User: How can a small protein cover a greasy patch while also satisfying the exposed backbone of a strand edge? That is the problem posed by this site on a short chain dehydrogenase from Pseudomonadota.

Target: MSATGILRAIKAVLPHMRQQRAGRIVNVSSVLGFLPAPYMALYAASKHAVEGLSESLDHEVRQFGIRVALVEPSFTKTNLDINAPQTVASIPDYSKELGIASKAVQNNVQKAPSPEGVVTTMVNAALGPWKMRHTPKGEASLLAKLRRFMPAGPVEKGLRKTFGLA

Starting minibinder, 77 residues: SEEDEEFRKIMKKLLKRFLKEKVEKAIYIQIIVYEEEDDDGGIAVLVSIKDKKGKLRLFRVSLKDESFEEIDEDFLQ

This is the structural model for those sequences.
């Protein structure tokens, strides 16, 4: 799947928004759009694509009074896309670590907050003052700050520990 | 203002309900807000999702009816 699907709705409405010189496009990404996790490679890649597409498009459409924004959630207790399945299927060499990582994901989803924070963030991104990136309060905001300001080594170690890996 | 906050509360309620009721495990969610020209120039809110099977689904959000309606891409043209 792809950024192509993201563009289909945009392309259908963009001519109308350009004529009105107004509009807001909010793409829901993920913390995996800036912090890839083990055993989620294709999902993380697709979310990185959403990040790049969104930021580039915002530069291109702002001349028409249109802005593009990102919402970057972490785990939630809903069927939101952050709970996407693992990509390394049925290869025996990975089965032990995949099992460990899958349990870590399940535990994080079970312990995750309700979707209230994500919904509030989505409303603010859609209707409030523009900024490029909106992270829900809590884990997502912390991870964004850590990724930006902490050296890569400690970030890698923390990520692997979160997934139960050495 | 007070009316702006009421509008935001309704939008929040609808999006929360949308996420629980209309969305299977989605890989992607997109919200598009724009002004309608046809009637009185109100605000249109569209929610686009891509489900785990890769199917693109588009919904129009009605703040007046406090509801969602799945629509085809052709309705936008």
């Amino acid at each position: 799947m792809s950024a192509t699907g993201i563009l289909r709705a945009i392309k259908a409405v963009l001519p109308h928004m350009r004529q009105q010189r107004a509009g807001r496009i909010v793409n829901v990404s993920s913390v995996l759009g800036f912090l890839p996790a083990p055993y989620m490679a294709l999902y993380a890649a697709s979310k990185h694509a959403v990040e790049g597409l969104s930021e580039s498009l915002d530069h291109e459409v702002r001349q028409f009074g249109i802005r593009v924004a990102l919402v970057e959630p972490s785990f939630t207790k809903t069927n939101l896309d952050i709970n996407a399945p693992q990509t390394v299927a049925s290869i025996p060499d990975y089965s032990k670590e995949l099992g460990i990582a899958s349990k870590a994901v399940q535990n994080n989803v079970q312990k995750a907050p309700s979707p209230e924070g994500v919904v509030t963030t989505m409303v603010n991104a859609a209707l409030g003052p523009w900024k490029m990136r909106h992270t829900p309060k809590g884990e997502a905001s912390l991870l964004a700050k850590l990724r930006r300001f902490m050296p890569a080594g400690p970030v890698e170690k923390g990520l692997r520990k979160t997934f139960g890996l050495a | 203002s007070e009316e702006d906050e009421e509008f935001r509360k309704i939008m929040k309620k609808l999006l929360k309900r949308f996420l629980k009721e209309k969305v299977e495990k989605a890989i992607y969610i997109q919200i598009i807000v724009y002004e309608e020209e046809d009637d009185d120039g109100g605000i249109a809110v569209l929610v686009s999702i891509k489900d785990k099977k890769g199917k693109l689904r588009l919904f129009r959000v009605s703040l007046k009816d406090e509801s969602f309606e799945e629509i085809d891409e052709d309705f936008l043209q």

Model: The binder's first strand pairs with target Arg24 to Val28, while its first helix lies against the target helix bearing Val119, Met122, Val123 and Leu127. Structures and outcomes here are all computed, with no assay behind them. Mutated residues are the binder's, and the residues they contact are the target's.

User: Helix residue Leu15 packs on Met122, and strand residue Gln30 hydrogen-bonds to Asn27 and the Ile6 backbone. Is predicted binding enhanced by Leu15Met with Gln30Asn?

Model: No, essentially unaltered. Met15 grazes Val119, Met122 and Val123, while the shorter Asn30 only rests against Asn27. Binder Tyr28 gains a hydrogen bond to Ser46, which may compensate.

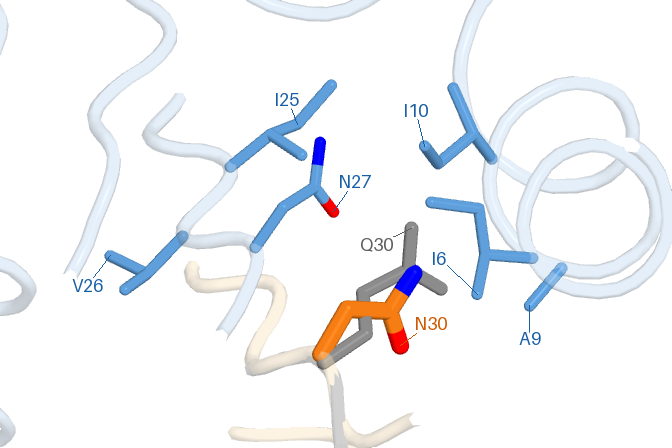
Gln30Asn near target Ile6 and Asn27, with the old side chain gray, the new one orange and target residues blue. Here and below, any dashes link polar atoms that lie close in one sampled model; the text counts only contacts that most of the models share.

User: In the loops, Glu36 brushes His16 and Gln20, and Leu76 packs on Ala12 and Val13. Say we introduce Glu36Gln and Leu76His: predicted gain, loss or no real change?

Model: No real change. Neither new residue keeps a steady contact, but binder Phe75 moves onto Val13, perhaps standing in for the leucine.

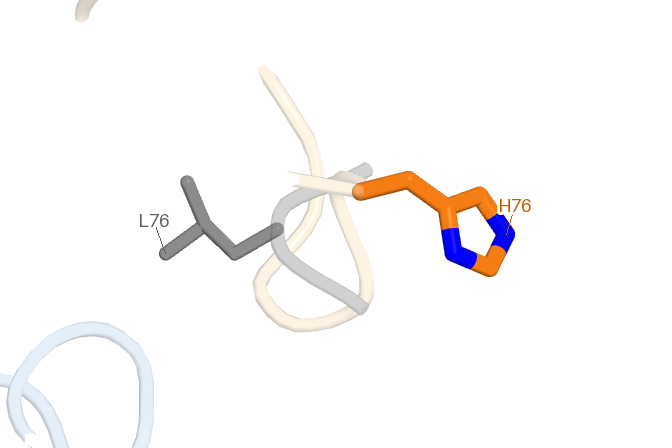
Leu76His, overlaid on the new pose, with no target residue close enough to draw.

User: Strand residue Ile27 hydrogen-bonds to Lys47 through its backbone. Is the Ile27His variant a better predicted binder than the current lead?

Model: No, they're on par. His27 keeps that bond, which presumably needs no particular side chain.

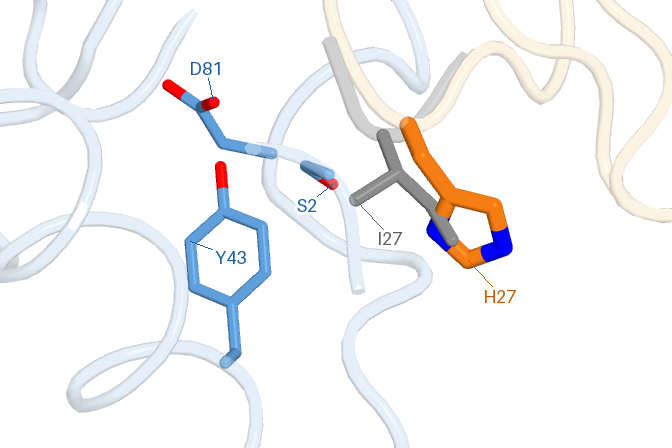
Ile27His near target Ser2, Tyr43 and Asp81.

User: Along the helix, Leu15 meets Met122 and Leu19 meets Leu80. In what direction, if any, would Leu15Ser with Leu19Gln move predicted binding?

Model: Sharply downward, with no reliable placement of the binder. Two polar side chains probably cover this greasy surface poorly, though their effects can't be separated.

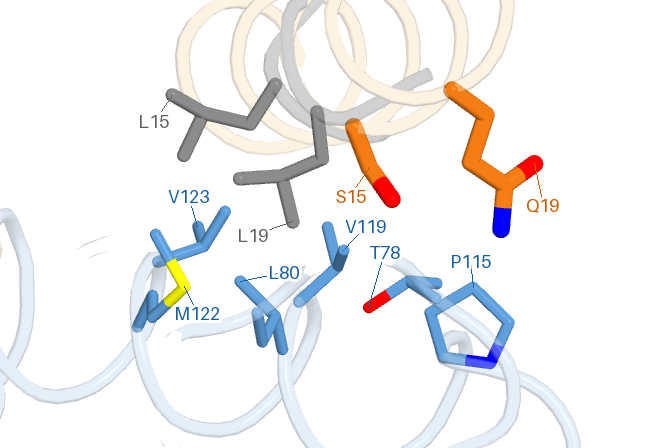
Leu15Ser and Leu19Gln, overlaid on the earlier pose, near target Leu80, Val119 and Met122.

User: Leu19 sits against Leu80, and Lys50, in the second strand, skims Met1, Ser2 and Gly5. Does Leu19Arg with Lys50Pro enhance predicted binding?

Model: No, it is greatly diminished, and the docking becomes uncertain. Arginine brings charge to a nonpolar contact, and proline removes a strand's backbone NH. Either could be responsible.

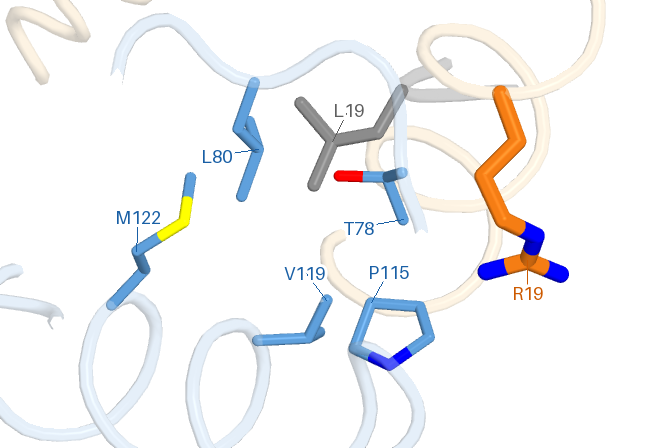
Leu19Arg, overlaid on the earlier pose, near target Thr78, Leu80 and Met122.

User: Helix residue Met11 lies on Val123 and Leu127. Say we combine Met11Ile with Leu19Gln, replacing the leucine against Leu80. Gain, loss or no real change?

Model: A large predicted loss, again without a dependable pose. Branched isoleucine may suit the helix less well. Every variant with a polar residue at 19 fares badly, which implicates that position, although it never changes alone.

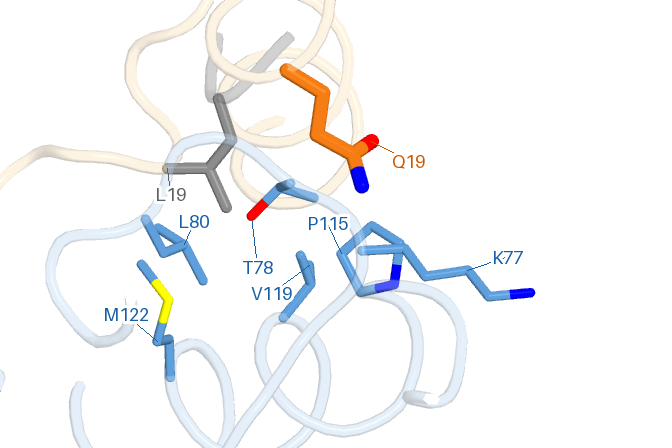
Leu19Gln, overlaid on the earlier pose, near target Leu80, Pro115 and Val119.

User: Lys25, in the helix, just reaches Asn79, and Leu56, in the third strand, packs on target Arg8. Is Lys25Asp with Leu56Val expected to bind better?

Model: Yes, it's the better predicted binder and becomes the current lead. Asp25 grazes Asn83, and the smaller Val56 settles on Gly5. Binder Glu24 gains a backbone hydrogen bond to Asn83, and binder Ile32 reaches Ile25. A closer fit may explain it, but neither mutation can be credited alone.

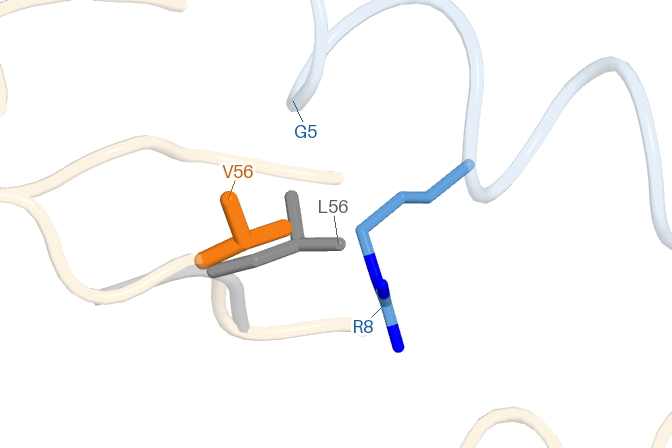
Leu56Val near target Gly5 and Arg8.

User: Leu58, also in the third strand, has only glancing contact with Ala9. Which way would Leu58Val move predicted binding?

Model: It stays put. Val58 touches Ala9 just as lightly, suggesting that little rests on this side chain.

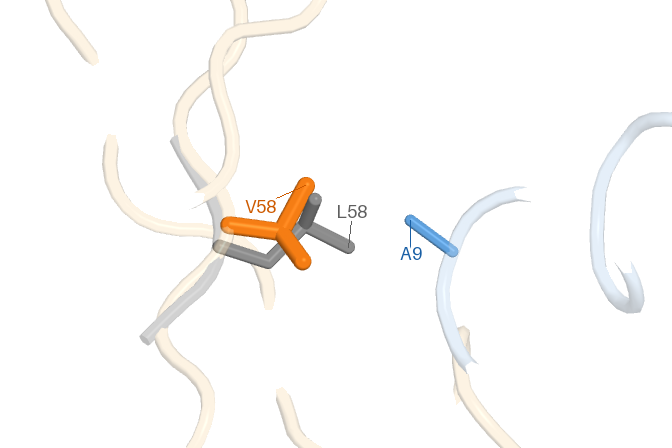
Leu58Val beside target Ala9.

User: Strand residue Ile31 pairs backbones with Val26 and packs on Met122, while Lys50 now hydrogen-bonds to the Ser2 backbone. Is predicted binding enhanced by Ile31Pro with Lys50Asn?

Model: No, strongly diminished. The binder shifts, Pro31 merely brushes Arg24 and Ile25, and Asn50 has no steady partner. Proline cannot donate a backbone hydrogen bond, so broken strand pairing is the likely cause, though Asn50 may contribute.

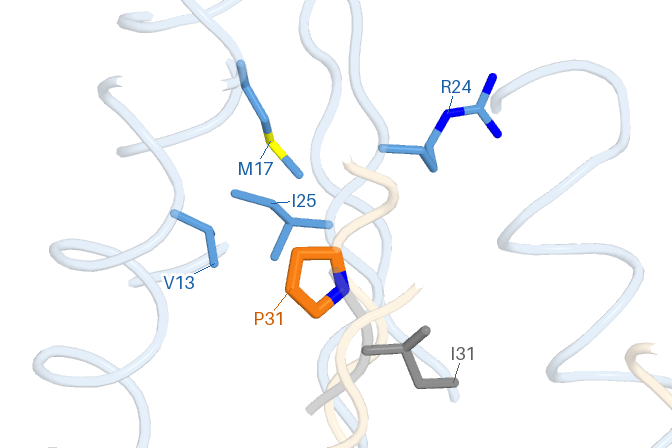
Ile31Pro, overlaid on the new pose, near target Arg24 and Ile25.

User: Leu15 rests on Met122, and the backbone of strand residue Glu35 bonds to His16. With Leu15Asp and Glu35Asp, gain, loss or no real change?

Model: A heavy predicted loss, with no trustworthy pose. Burying a carboxylate at 15 is the likelier culprit: the variant with methionine there holds up, while those with serine or aspartate don't.

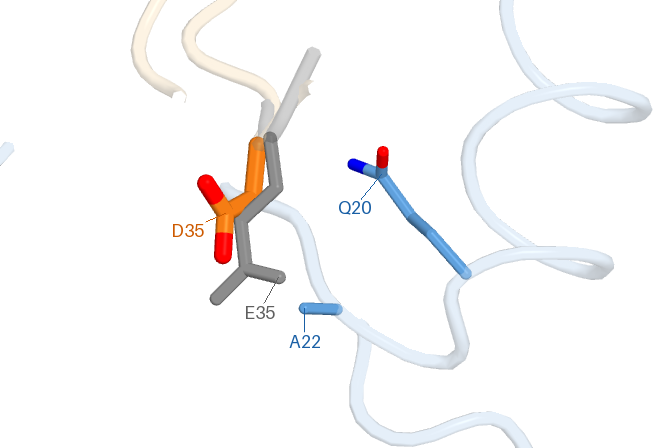
Glu35Asp near target Gln20 and Ala22.

User: Loop residue Leu76 covers Ala12 and Val13. Would Leu76Met make a better binder than the current lead?

Model: No, they're predicted to be on par. Methionine covers the same residues, and the earlier histidine variant also suggests an undemanding position.

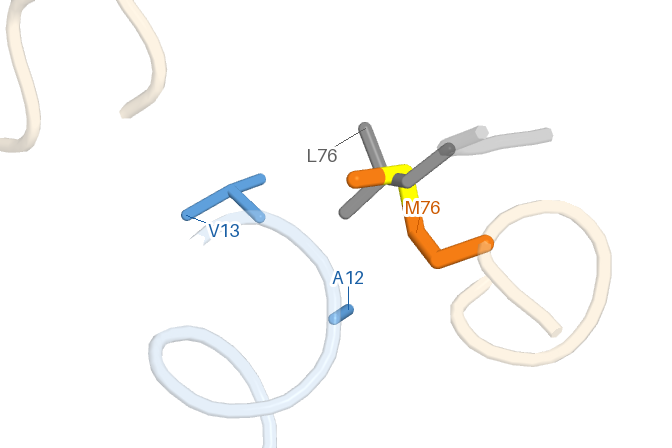
Leu76Met beside target Ala12 and Val13.

User: Glu35 has its backbone bond to His16, and Leu58 skims Ala9. Where would Glu35Pro with Leu58Met take predicted binding?

Model: In neither direction. Pro35 packs on Ala22 and bonds to Gln20 through its backbone, while Met58 packs on Ala9. Proline probably fits because this position lies at the strand's end, beyond the paired stretch.

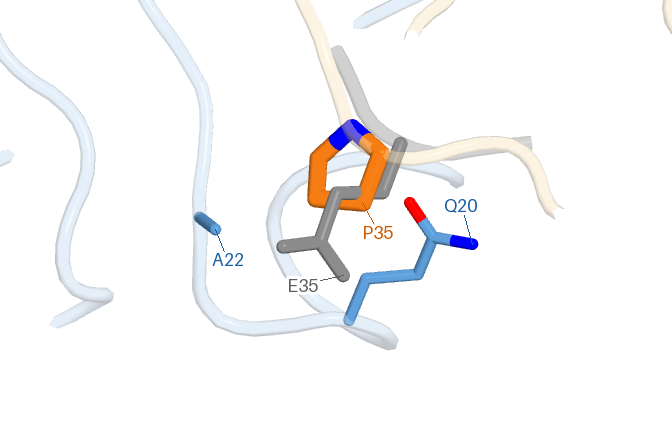
Glu35Pro near target Gln20 and Ala22.

User: The binder's helix residue Arg8 packs on Val123 and Leu127 and hydrogen-bonds to Asn124. Leu46, in the second strand, brushes Val13. Does Arg8Gln with Leu46Pro enhance predicted binding?

Model: No, it is much diminished. Gln8 only grazes Leu127, Pro46 has no stable contact, and the helix's packing rearranges. Losing arginine's reach could matter, as could proline distorting the binder's sheet.

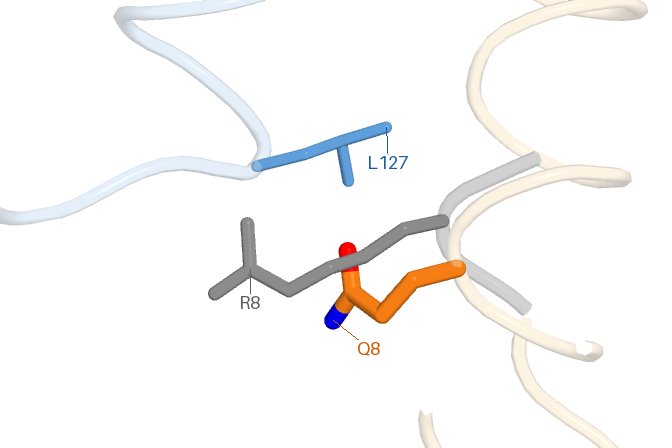
Arg8Gln, overlaid on the new pose, beside target Leu127.

User: Strand residue Tyr28 packs on Ile6 and Val50, and Leu46 lightly touches Val13. Say we make Tyr28Gln and Leu46Ile: gain, loss or no real change?

Model: A predicted gain, and both mutations join the current lead. Gln28 stays on Ile6 and hydrogen-bonds to the Ser2 backbone. Ile46 makes no steady contact, but branched side chains suit strands. The new bond or a firmer sheet could be helping.

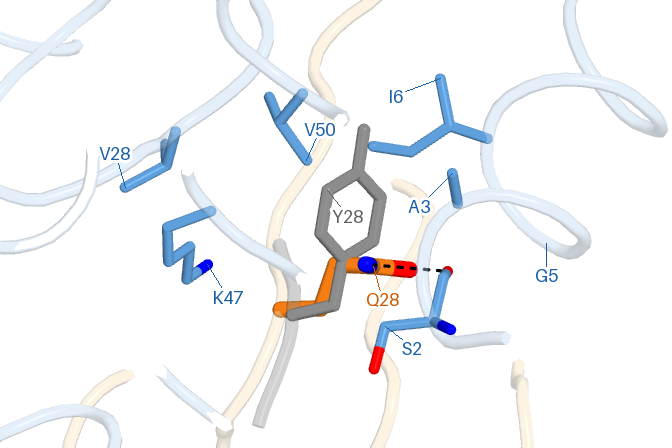
Tyr28Gln near target Ser2, Ile6 and Val50.

User: Helix residue Val23 skims Pro115, Val119 and Met122, while Gln30 bonds to Asn27 and the Ile6 backbone. Is Val23Pro with Gln30Phe the better predicted binder?

Model: No, it's far poorer. Pro23 makes a backbone bond to Asn79, and Phe30 packs among Ala9, Ile10, Val13, Met17 and Ile25. However, the binder shifts, and its Ile29 loses the pairing with Val28. The bulky ring may push the strand out of register, or proline may distort the helix.

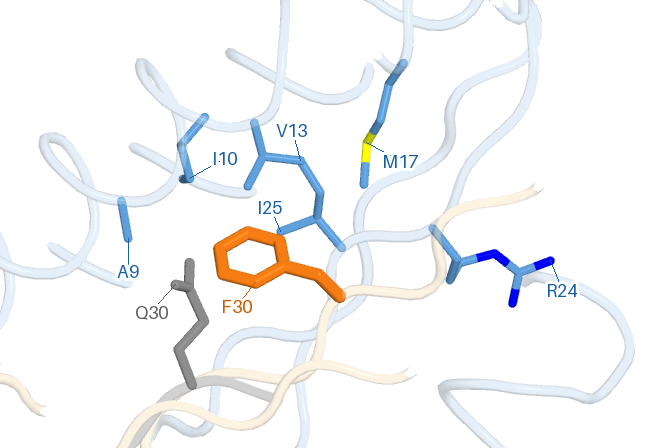
Gln30Phe, overlaid on the new pose, near target Ile10, Val13 and Ile25.

User: Strand residue Ile32 packs on Ala9, Val13 and Met17. In what direction, if any, would Ile32Leu move predicted binding?

Model: Upward, so it is carried forward. Leu32 keeps Ala9 and Val13 and trades Met17 for Ile25. Binder Leu15 also reaches Leu127, and the backbone of binder Glu24 bonds to Asn79. Since the two side chains are isomers, shape is the likely reason.

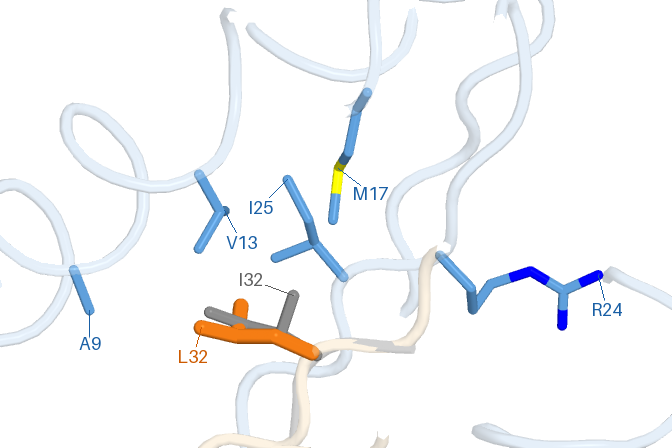
Ile32Leu among target Ala9, Val13, Met17 and Ile25.

User: Which design is best overall?

Model: The one carrying Lys25Asp, Tyr28Gln, Ile32Leu, Leu46Ile and Leu56Val. It is predicted to bind far better than the start, with a confidently modelled interface.

Final sequence: SEEDEEFRKIMKKLLKRFLKEKVEDAIQIQILVYEEEDDDGGIAVIVSIKDKKGKVRLFRVSLKDESFEEIDEDFLQ

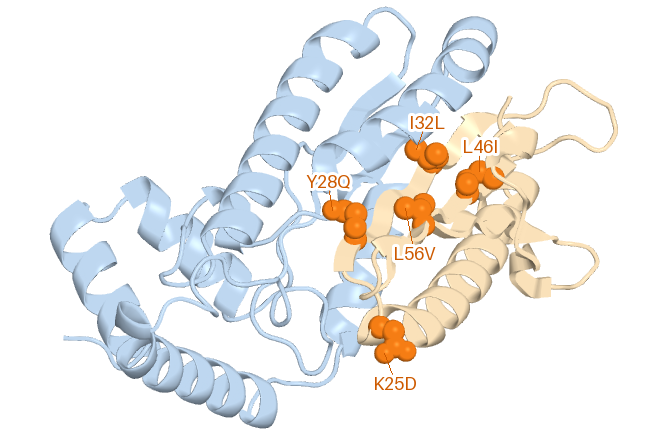
The final complex, with the target pale blue, the binder pale orange and the mutated side chains as orange spheres.

User: What does this target want from a binder?

Model: The predictions favor an unbroken strand, with binder Ile29, Ile31 and Val33 pairing with target Val28, Val26 and Arg24. Along it, they favor leucine at 32, a modest amide at 30 and, tentatively, glutamine at 28.

They also favor a nonpolar helix face, with binder Met11, Leu15, Leu19 and Val23 covering the target's Pro115 to Leu127 stretch. At the rim, binder Lys16 and Lys20 form salt bridges with target Glu116, and binder Glu73 with target Arg8, though none is tested by mutation.

Binder positions 27, 58 and 76 appear forgiving. The changes to avoid, each seen only alongside another mutation, are polar or charged residues at 15 and 19, a bulky ring at 30, and proline within the helix or the body of a strand.